The target is a methyltransferase from Streptomycetaceae.

Target sequence: MRRNDRWMEIILPRVIRRVVNGEVTQPGWMPRRWLTLVSGDVDLDAGIGAVWLVRRPGSARAETHTALIERCGEKWQDTGSGSASGGDLSGERLAAGGPGQVGMIELGGGAGVLSYAYRLQHRHPDFIGTAPWVGSNELQVAAEVDHLLVGGRRADVPRHGRLIVVWKSPSRGHVGVRPLIVAVGRDGSELSRIGPHDRMDSYTWARLDDQED

Starting minibinder sequence: MKSVQIVTTSKGELFAFVADESMREEIKEYAQLMKDDLEEDGDPNVVVTELTIPSEAELKAPGLEVANV

Folding the sequences together gives this model.
Amino acid sequence: MRRNDRWMEIILPRVIRRVVNGEVTQPGWMPRRWLTLVSGDVDLDAGIGAVWLVRRPGSARAETHTALIERCGEKWQDTGSGSASGGDLSGERLAAGGPGQVGMIELGGGAGVLSYAYRLQHRHPDFIGTAPWVGSNELQVAAEVDHLLVGGRRADVPRHGRLIVVWKSPSRGHVGVRPLIVAVGRDGSELSRIGPHDRMDSYTWARLDDQED
Amino acid sequence: MKSVQIVTTSKGELFAFVADESMREEIKEYAQLMKDDLEEDGDPNVVVTELTIPSEAELKAPGLEVANV
Repeated sequence: MRRNDRWMEIILPRVIRRVVNGEVTQPGWMPRRWLTLVSGDVDLDAGIGAVWLVRRPGSARAETHTALIERCGEKWQDTGSGSASGGDLSGERLAAGGPGQVGMIELGGGAGVLSYAYRLQHRHPDFIGTAPWVGSNELQVAAEVDHLLVGGRRADVPRHGRLIVVWKSPSRGHVGVRPLIVAVGRDGSELSRIGPHDRMDSYTWARLDDQED
Repeated sequence: MKSVQIVTTSKGELFAFVADESMREEIKEYAQLMKDDLEEDGDPNVVVTELTIPSEAELKAPGLEVANV
């Protein structure tokens, strides 16, 4: 932790500031071999955002970093971040499939936390059961996909086809549920979709099944 | 004037941070962070070089002729 703390203290806040202002492309001052901004997403109406960074991509010591961001008053705060070893960005874009063999959207990873802004504004005794969830998903999409609709909100697809999307959902059974994500082609037609129950983890499934019989 | 920080790897790769002189300390910090990161990744000899160069406006100043080769 200590040997890597300075870049997170200095660079990450500047990247976050760019992303919340809608600047989700690689900064010109940030060499890709050092730090690649894979994707950023912001939903200004919901006051949420996410960033996906890879440090030293392709290196034996590459690290993937993601952060969830939430607007609290006039400030944006990192409300959940994680890192993992690795970060190979050299893979080909999700194939414009051979017949029926590759989906248009592929889930890579995800995260979710209870809304911090809600907690600050409400001292409700059962805020865990009432607070909305803020989450993100790391996605790969096929070349035919022009953009995604994440719970109806448009998210543009970077040319390389990897993106992070952020969402905010009501609590259901003390879990957050990813909204419907729709892949839309250049002509405006729906190409595919991934619903809240697709690729759902067993913990979330069990919680929802018990509650919604 | 522009301030420039060049990070040179042991393999001779060059990376440059270029900004107005008002940003000199900031890009110097960026270059040092990159140097530290490359050394942590196993590069035995990373060098940071500082330069100052004319801005585009200064190169176009009246009375200055620039030779393009």

All structures and binding effects described here come from computation, not from experiment.

Judged against the starting design, which is the current lead, p.Glu13Tyr confers no predicted change in binding. It replaces an acid on the binder's second strand with an aromatic ring. Neither sequence can be placed reliably on the target, so no contacts can be assigned, and the lead stands.

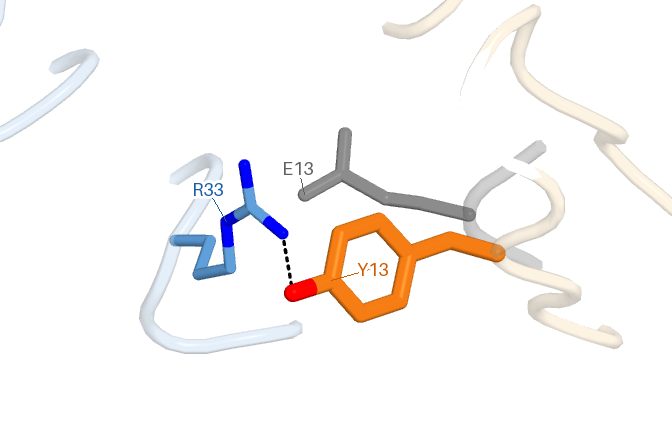
Binder mutation p.Glu13Tyr with target Arg33; in the close-ups, the old side chain is gray, the new one orange and target residues blue. These views use one predicted model apiece and draw its polar contacts as dashes; some don't hold up in repeat predictions, and the text doesn't count them.

With p.Phe17Ile, p.Glu21Asp and p.Met34Ile, the binder is expected to bind much as before. These fairly conservative exchanges in the second strand, a loop and the first helix leave the binding mode unresolved and are not kept.

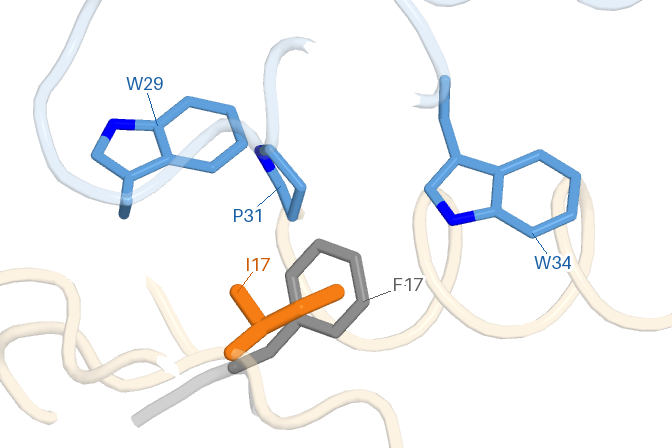
Mutation p.Phe17Ile with target Trp29, Pro31 and Trp34.

The predicted effect of p.Phe17Leu with p.Asp37Pro is reduced binding, and both are dropped. Proline may distort the first helix, but there are no dependable contacts to explain the result, and the two effects cannot be separated.

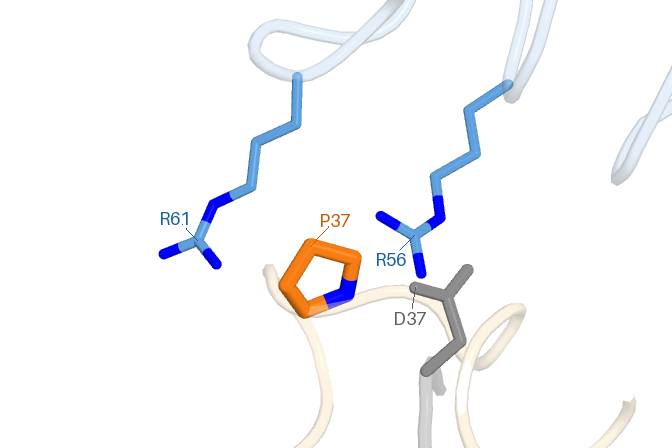
Mutation p.Asp37Pro with target Arg56 and Arg61, the old binder laid onto the new pose.

For p.Glu13Ser, computed affinity stays near that of the current lead, which is retained. A small polar side chain at this strand position does no more than tyrosine to settle the binder on the target.

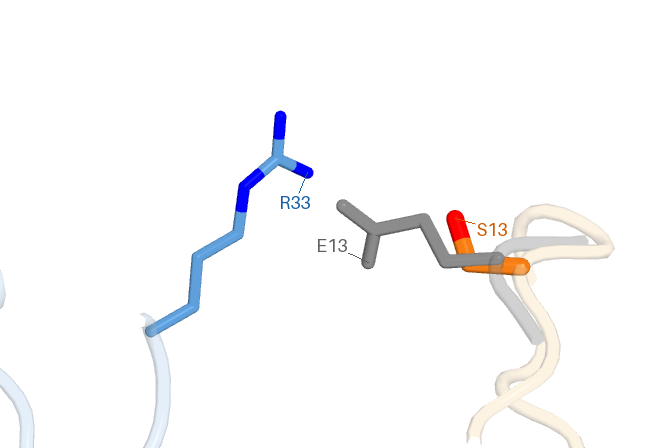
Mutation p.Glu13Ser with target Arg33.

In terms of modelled binding, p.Phe15Tyr, p.Glu40Asp and p.Asp41Pro together make the binder inferior to the current lead and are discarded. The design adds a hydroxyl on the second strand, shortens one helix acid and replaces the next with proline. Its placement remains uncertain, so contacts offer no explanation.

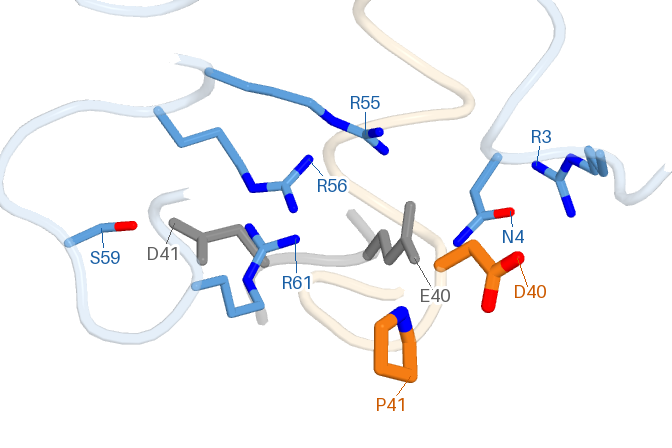
Mutations p.Glu40Asp and p.Asp41Pro with target Arg3, Asn4, Arg55, Arg56, Ser59 and Arg61.

Against the current lead, p.Glu13Tyr with p.Glu29Ser confers no appreciable change in predicted binding. Removing acids from both the second strand and the first helix still yields no defined interface, and the lead is unchanged.

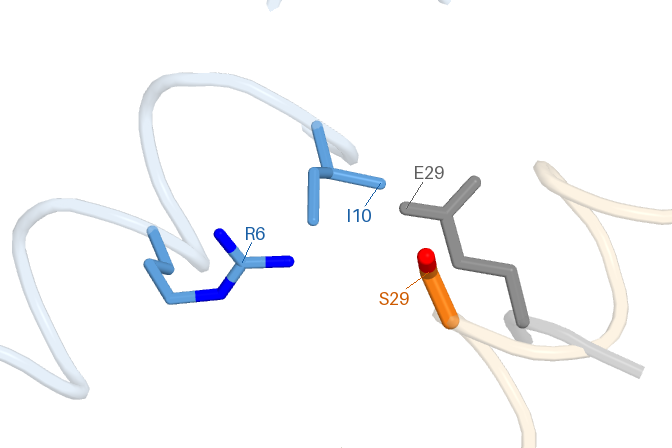
Mutation p.Glu29Ser with target Arg6 and Ile10.

With p.Phe15Leu, p.Asp37Phe and p.Glu40Arg, the binder is predicted to bind about as before, and the set is not adopted. A smaller strand residue accompanies the exchange of two helix acids for a ring and a positive charge. Because neither design docks convincingly, the tie says little about what these positions need.

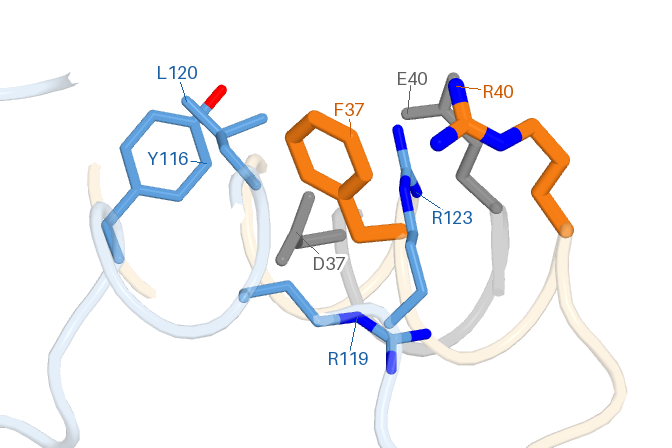
Mutations p.Asp37Phe and p.Glu40Arg with target Tyr116, Arg119, Leu120 and Arg123, the old binder laid onto the new pose.

The computed effect of p.Phe15Tyr with p.Ala67Leu is improved binding, and this design becomes the current lead. A well-defined complex now emerges. Binder Tyr15, on the second strand, rests against target Pro31 and Arg33, while Leu67, on the fourth, meets target Trp29 and Pro31. The larger side chains plausibly help the sheet cover this exposed, partly nonpolar loop, though neither mutation can be credited alone.

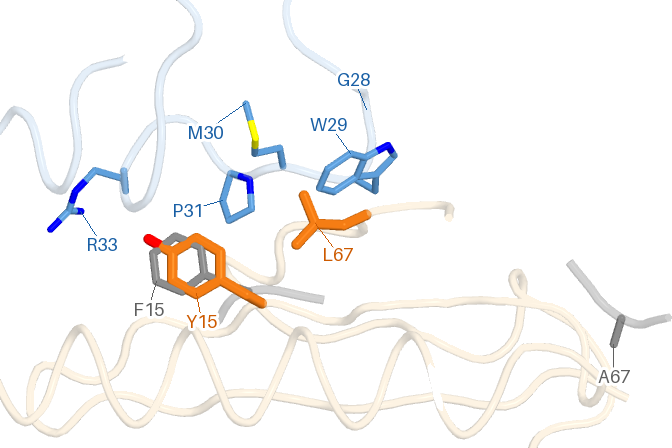
Mutations p.Phe15Tyr and p.Ala67Leu with target Gly28, Trp29, Met30, Pro31 and Arg33.

For p.Asp41Tyr with p.Val69Ile, predicted affinity falls far below that of the current lead, and both are rejected. In the lead, helix residue Asp41 forms a salt bridge with target Arg56 and a hydrogen bond with Ser59, and the binder's terminal Val69 touches target Trp29. The variant has no reliable placement. Tyrosine cannot supply the lost charge, which seems a likelier cause than the small enlargement at position 69.

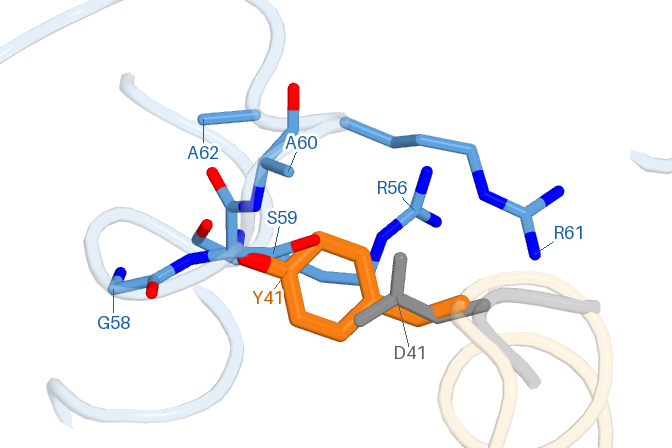
Mutation p.Asp41Tyr with target Arg56, Gly58, Ser59, Ala60, Arg61 and Ala62, the variant laid onto the earlier design's pose.

In terms of predicted binding, p.Glu13Trp with p.Asp37Gln leaves the binder inferior to the current lead, which stands. Binder Glu13 had paired with target Arg33, while Asp37 had hydrogen-bonded to target Trp34 and formed salt bridges with Arg55 and Arg56. Both replacements are neutral, and the complex is no longer well defined. Lost charge pairing with this arginine-rich surface is a reasonable explanation, although each mutation's share is unknown.

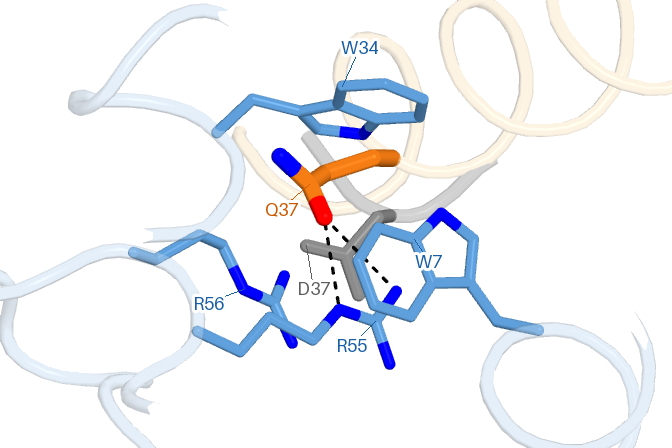
Mutation p.Asp37Gln with target Trp7, Trp34, Arg55 and Arg56.

Judged against the current lead, p.Glu40Ser with p.Asp41Lys confers greatly diminished binding in the model and is not kept. Binder Glu40 had made a salt bridge with target Arg55 and hydrogen bonds involving Asn4 and Arg61, beside the pairing of Asp41 with target Arg56. The variant's position becomes uncertain, probably because it removes both acids and brings a positive charge toward the arginines.

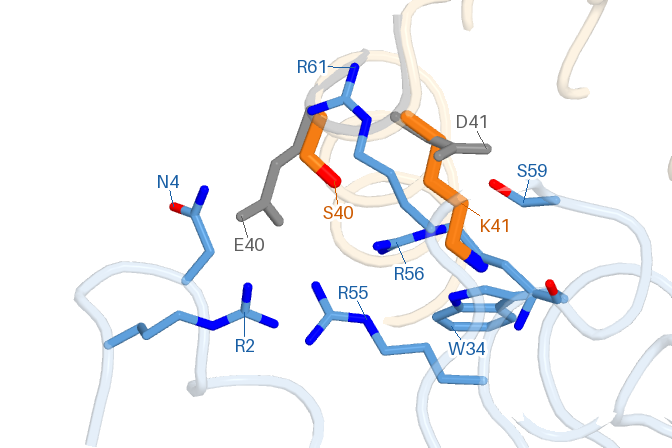
Mutations p.Glu40Ser and p.Asp41Lys with target Arg2, Asn4, Trp34, Arg55, Arg56, Ser59 and Arg61, the variant laid onto the earlier design's pose.

With p.Glu26Gln, the binder is expected to bind just about as before, so the lead stays. Helix residue Glu26 only grazes target Arg14, whereas glutamine hydrogen-bonds to it; elsewhere, binder Leu33 loses contact with target Trp7. The charge at this peripheral position appears dispensable.

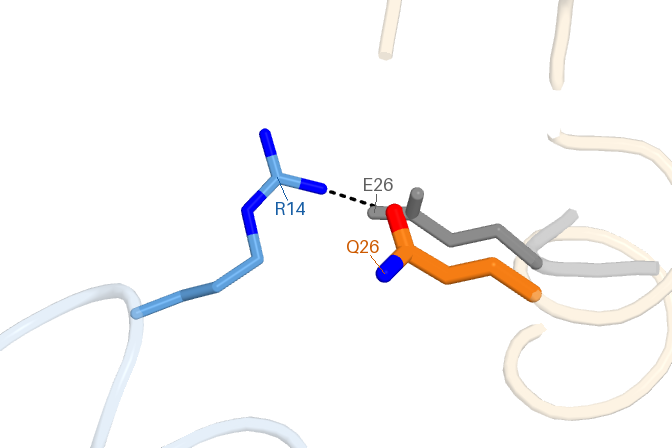
Mutation p.Glu26Gln with target Arg14.

The predicted effect of p.Phe17His is a large reduction in binding, and it is discarded. Binder Phe17 lies against target Pro31, but with histidine no dependable arrangement is found. The smaller, more polar ring may suit that nonpolar contact poorly or support the binder's own fold less well.

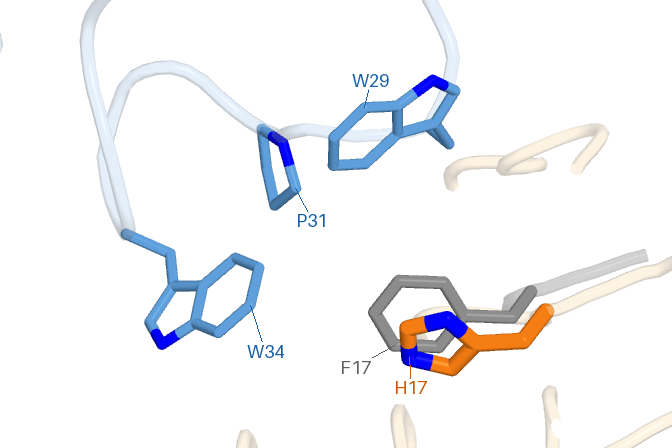
Mutation p.Phe17His with target Trp29, Pro31 and Trp34.

For p.Tyr30Phe with p.Leu67Gln, computed affinity is retained, and the current lead is not replaced. Helix residue Tyr30 contacts target Ile11, Arg14 and Trp29 and hydrogen-bonds to Arg14. Phenylalanine gives up that bond and Ile11 but reaches target Met30 and Trp34, while Gln67 holds no lasting contact in place of leucine's with Trp29 and Pro31. The binder shifts, bringing its Phe17 and Ala19 onto target Trp29 and losing contacts that include the salt bridge from its Glu13 to target Arg33. Gains and losses seem to cancel.

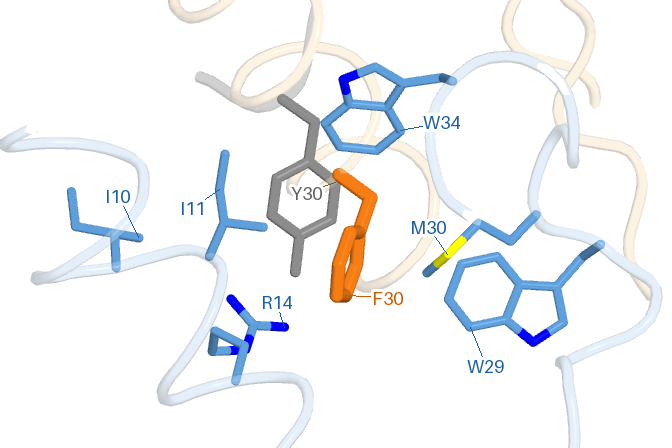
Mutation p.Tyr30Phe with target Ile10, Ile11, Arg14, Trp29, Met30 and Trp34.

In terms of modelled binding, p.Phe17Leu makes the binder inferior to the current lead and is dropped. The ring that met target Pro31 is gone, and the placement becomes unreliable. Leucine costs less than histidine, suggesting that both hydrophobicity and ring size or shape matter in this complex.

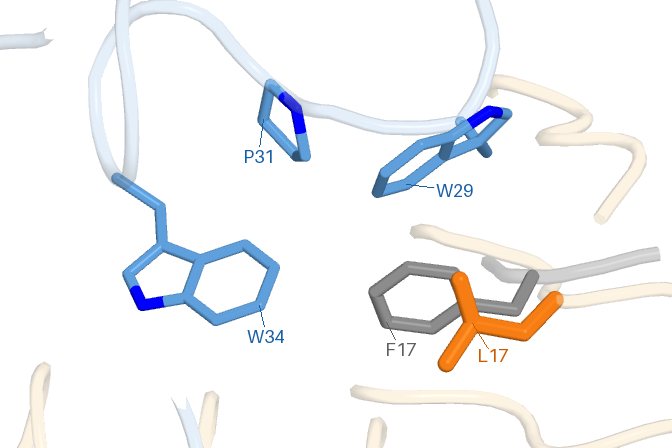
Mutation p.Phe17Leu with target Trp29, Pro31 and Trp34.

Compared with the current lead, p.Leu33Gln confers improved predicted binding and is carried forward. Helix residue Leu33 contacts target Arg6, Trp7, Ile10, Ile11 and Trp34; glutamine keeps Arg6, Ile11 and Trp34. Binder Glu29 and Gln32 now reach target Arg6, binder Phe17 moves from target Pro31 to Trp34, and binder Tyr30 leaves target Arg14. A polar side chain may suit this border between nonpolar and charged surface, but the contacts do not clearly explain the gain.

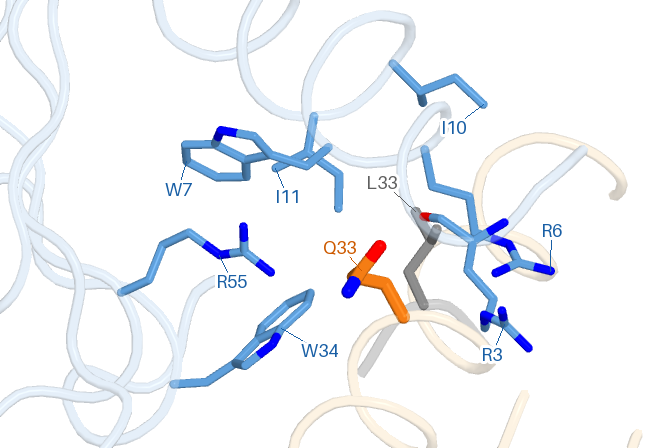
Mutation p.Leu33Gln with target Arg3, Arg6, Trp7, Ile10, Ile11, Trp34 and Arg55.

With p.Tyr30Leu, p.Glu65Asn and p.Val69Ile, the binder is predicted to bind far more avidly, and this design becomes the current lead. Where binder Tyr30 touched target Ile10, Ile11 and Trp29, Leu30 nestles among Arg6, Trp7, Ile10, Ile11 and Trp34. Strand position 65 trades a salt bridge with target Arg33 for contact with Gly28 and Trp29. Position 69 moves from target Trp29 to Ile10 and Arg14, adding a backbone hydrogen bond to the latter.

The binder shifts as a whole: its Tyr15 gains target Trp29 but loses a hydrogen bond to Arg33, and its Lys11 comes near that like-charged arginine. Better nonpolar fit plausibly outweighs these costs, though no single mutation is isolated. The presence of Ile69 here also points to Tyr41 as the liability in their earlier pairing.

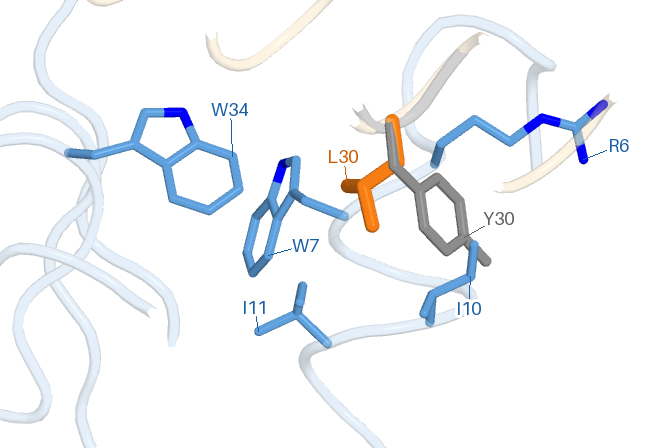
Mutation p.Tyr30Leu with target Arg6, Trp7, Ile10, Ile11 and Trp34, the old binder laid onto the new pose.

The computed effect of p.Glu29Gln is binding comparable to the current lead, and it is not adopted. The helix side chain still lies against target Arg6, with a hydrogen bond replacing the salt bridge. A neutral polar partner appears sufficient here.

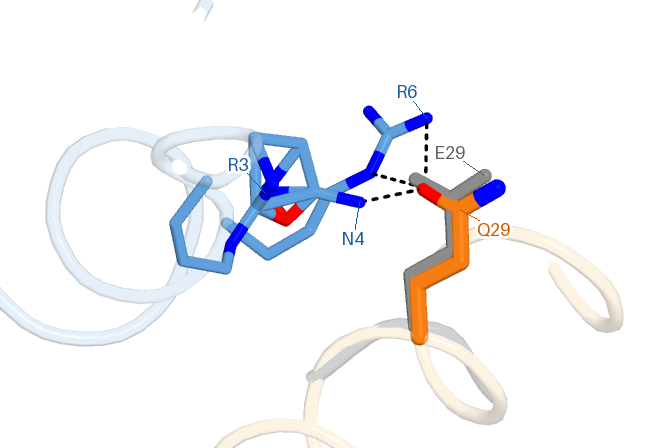
Mutation p.Glu29Gln with target Arg3, Asn4 and Arg6.

The best design overall carries p.Phe15Tyr, p.Tyr30Leu, p.Leu33Gln, p.Glu65Asn, p.Ala67Leu and p.Val69Ile. It is predicted to bind far better than the start, through a well-defined interface.

Final sequence: MKSVQIVTTSKGELYAFVADESMREEIKELAQQMKDDLEEDGDPNVVVTELTIPSEAELKAPGLNVLNI

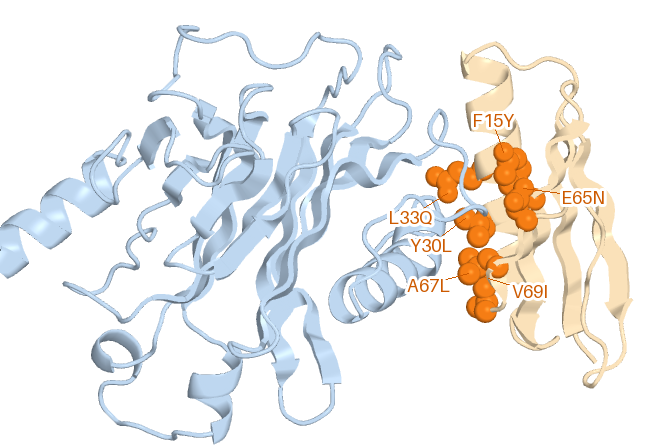
The whole final complex, with the target pale blue, the binder pale orange and side chains that differ from the start as orange spheres.

The predictions favor a binder that combines nonpolar packing with acidic side chains. On the first helix, Leu30 fits against target Trp7, Ile10, Ile11 and Trp34, and Met34 covers target Pro31 and Trp34. Polar Gln33 is preferred to leucine and ends up hydrogen-bonded to the backbone of target Asn4. From the sheet and tail, Tyr15, Asn65 and Leu67 gather around target Trp29, while Ile69 meets target Ile10 and Arg14. Most of these residues arrived in groups, so their individual value is uncertain.

Acids are favored at binder positions 37, 40 and 41, facing target Arg55, Arg56 and Arg61, while binder Glu13 and Asp43 pair with target Arg33. At binder positions 26 and 29, glutamine serves about as well as glutamate. Once a defined complex exists, the predictions argue against neutralizing or reversing the acidic cluster at 37, 40 and 41, and proline at 37 or 41 appears only in designs modelled as weaker. They also disfavor histidine or leucine in place of binder Phe17, although that ring makes no direct target contact in the final model.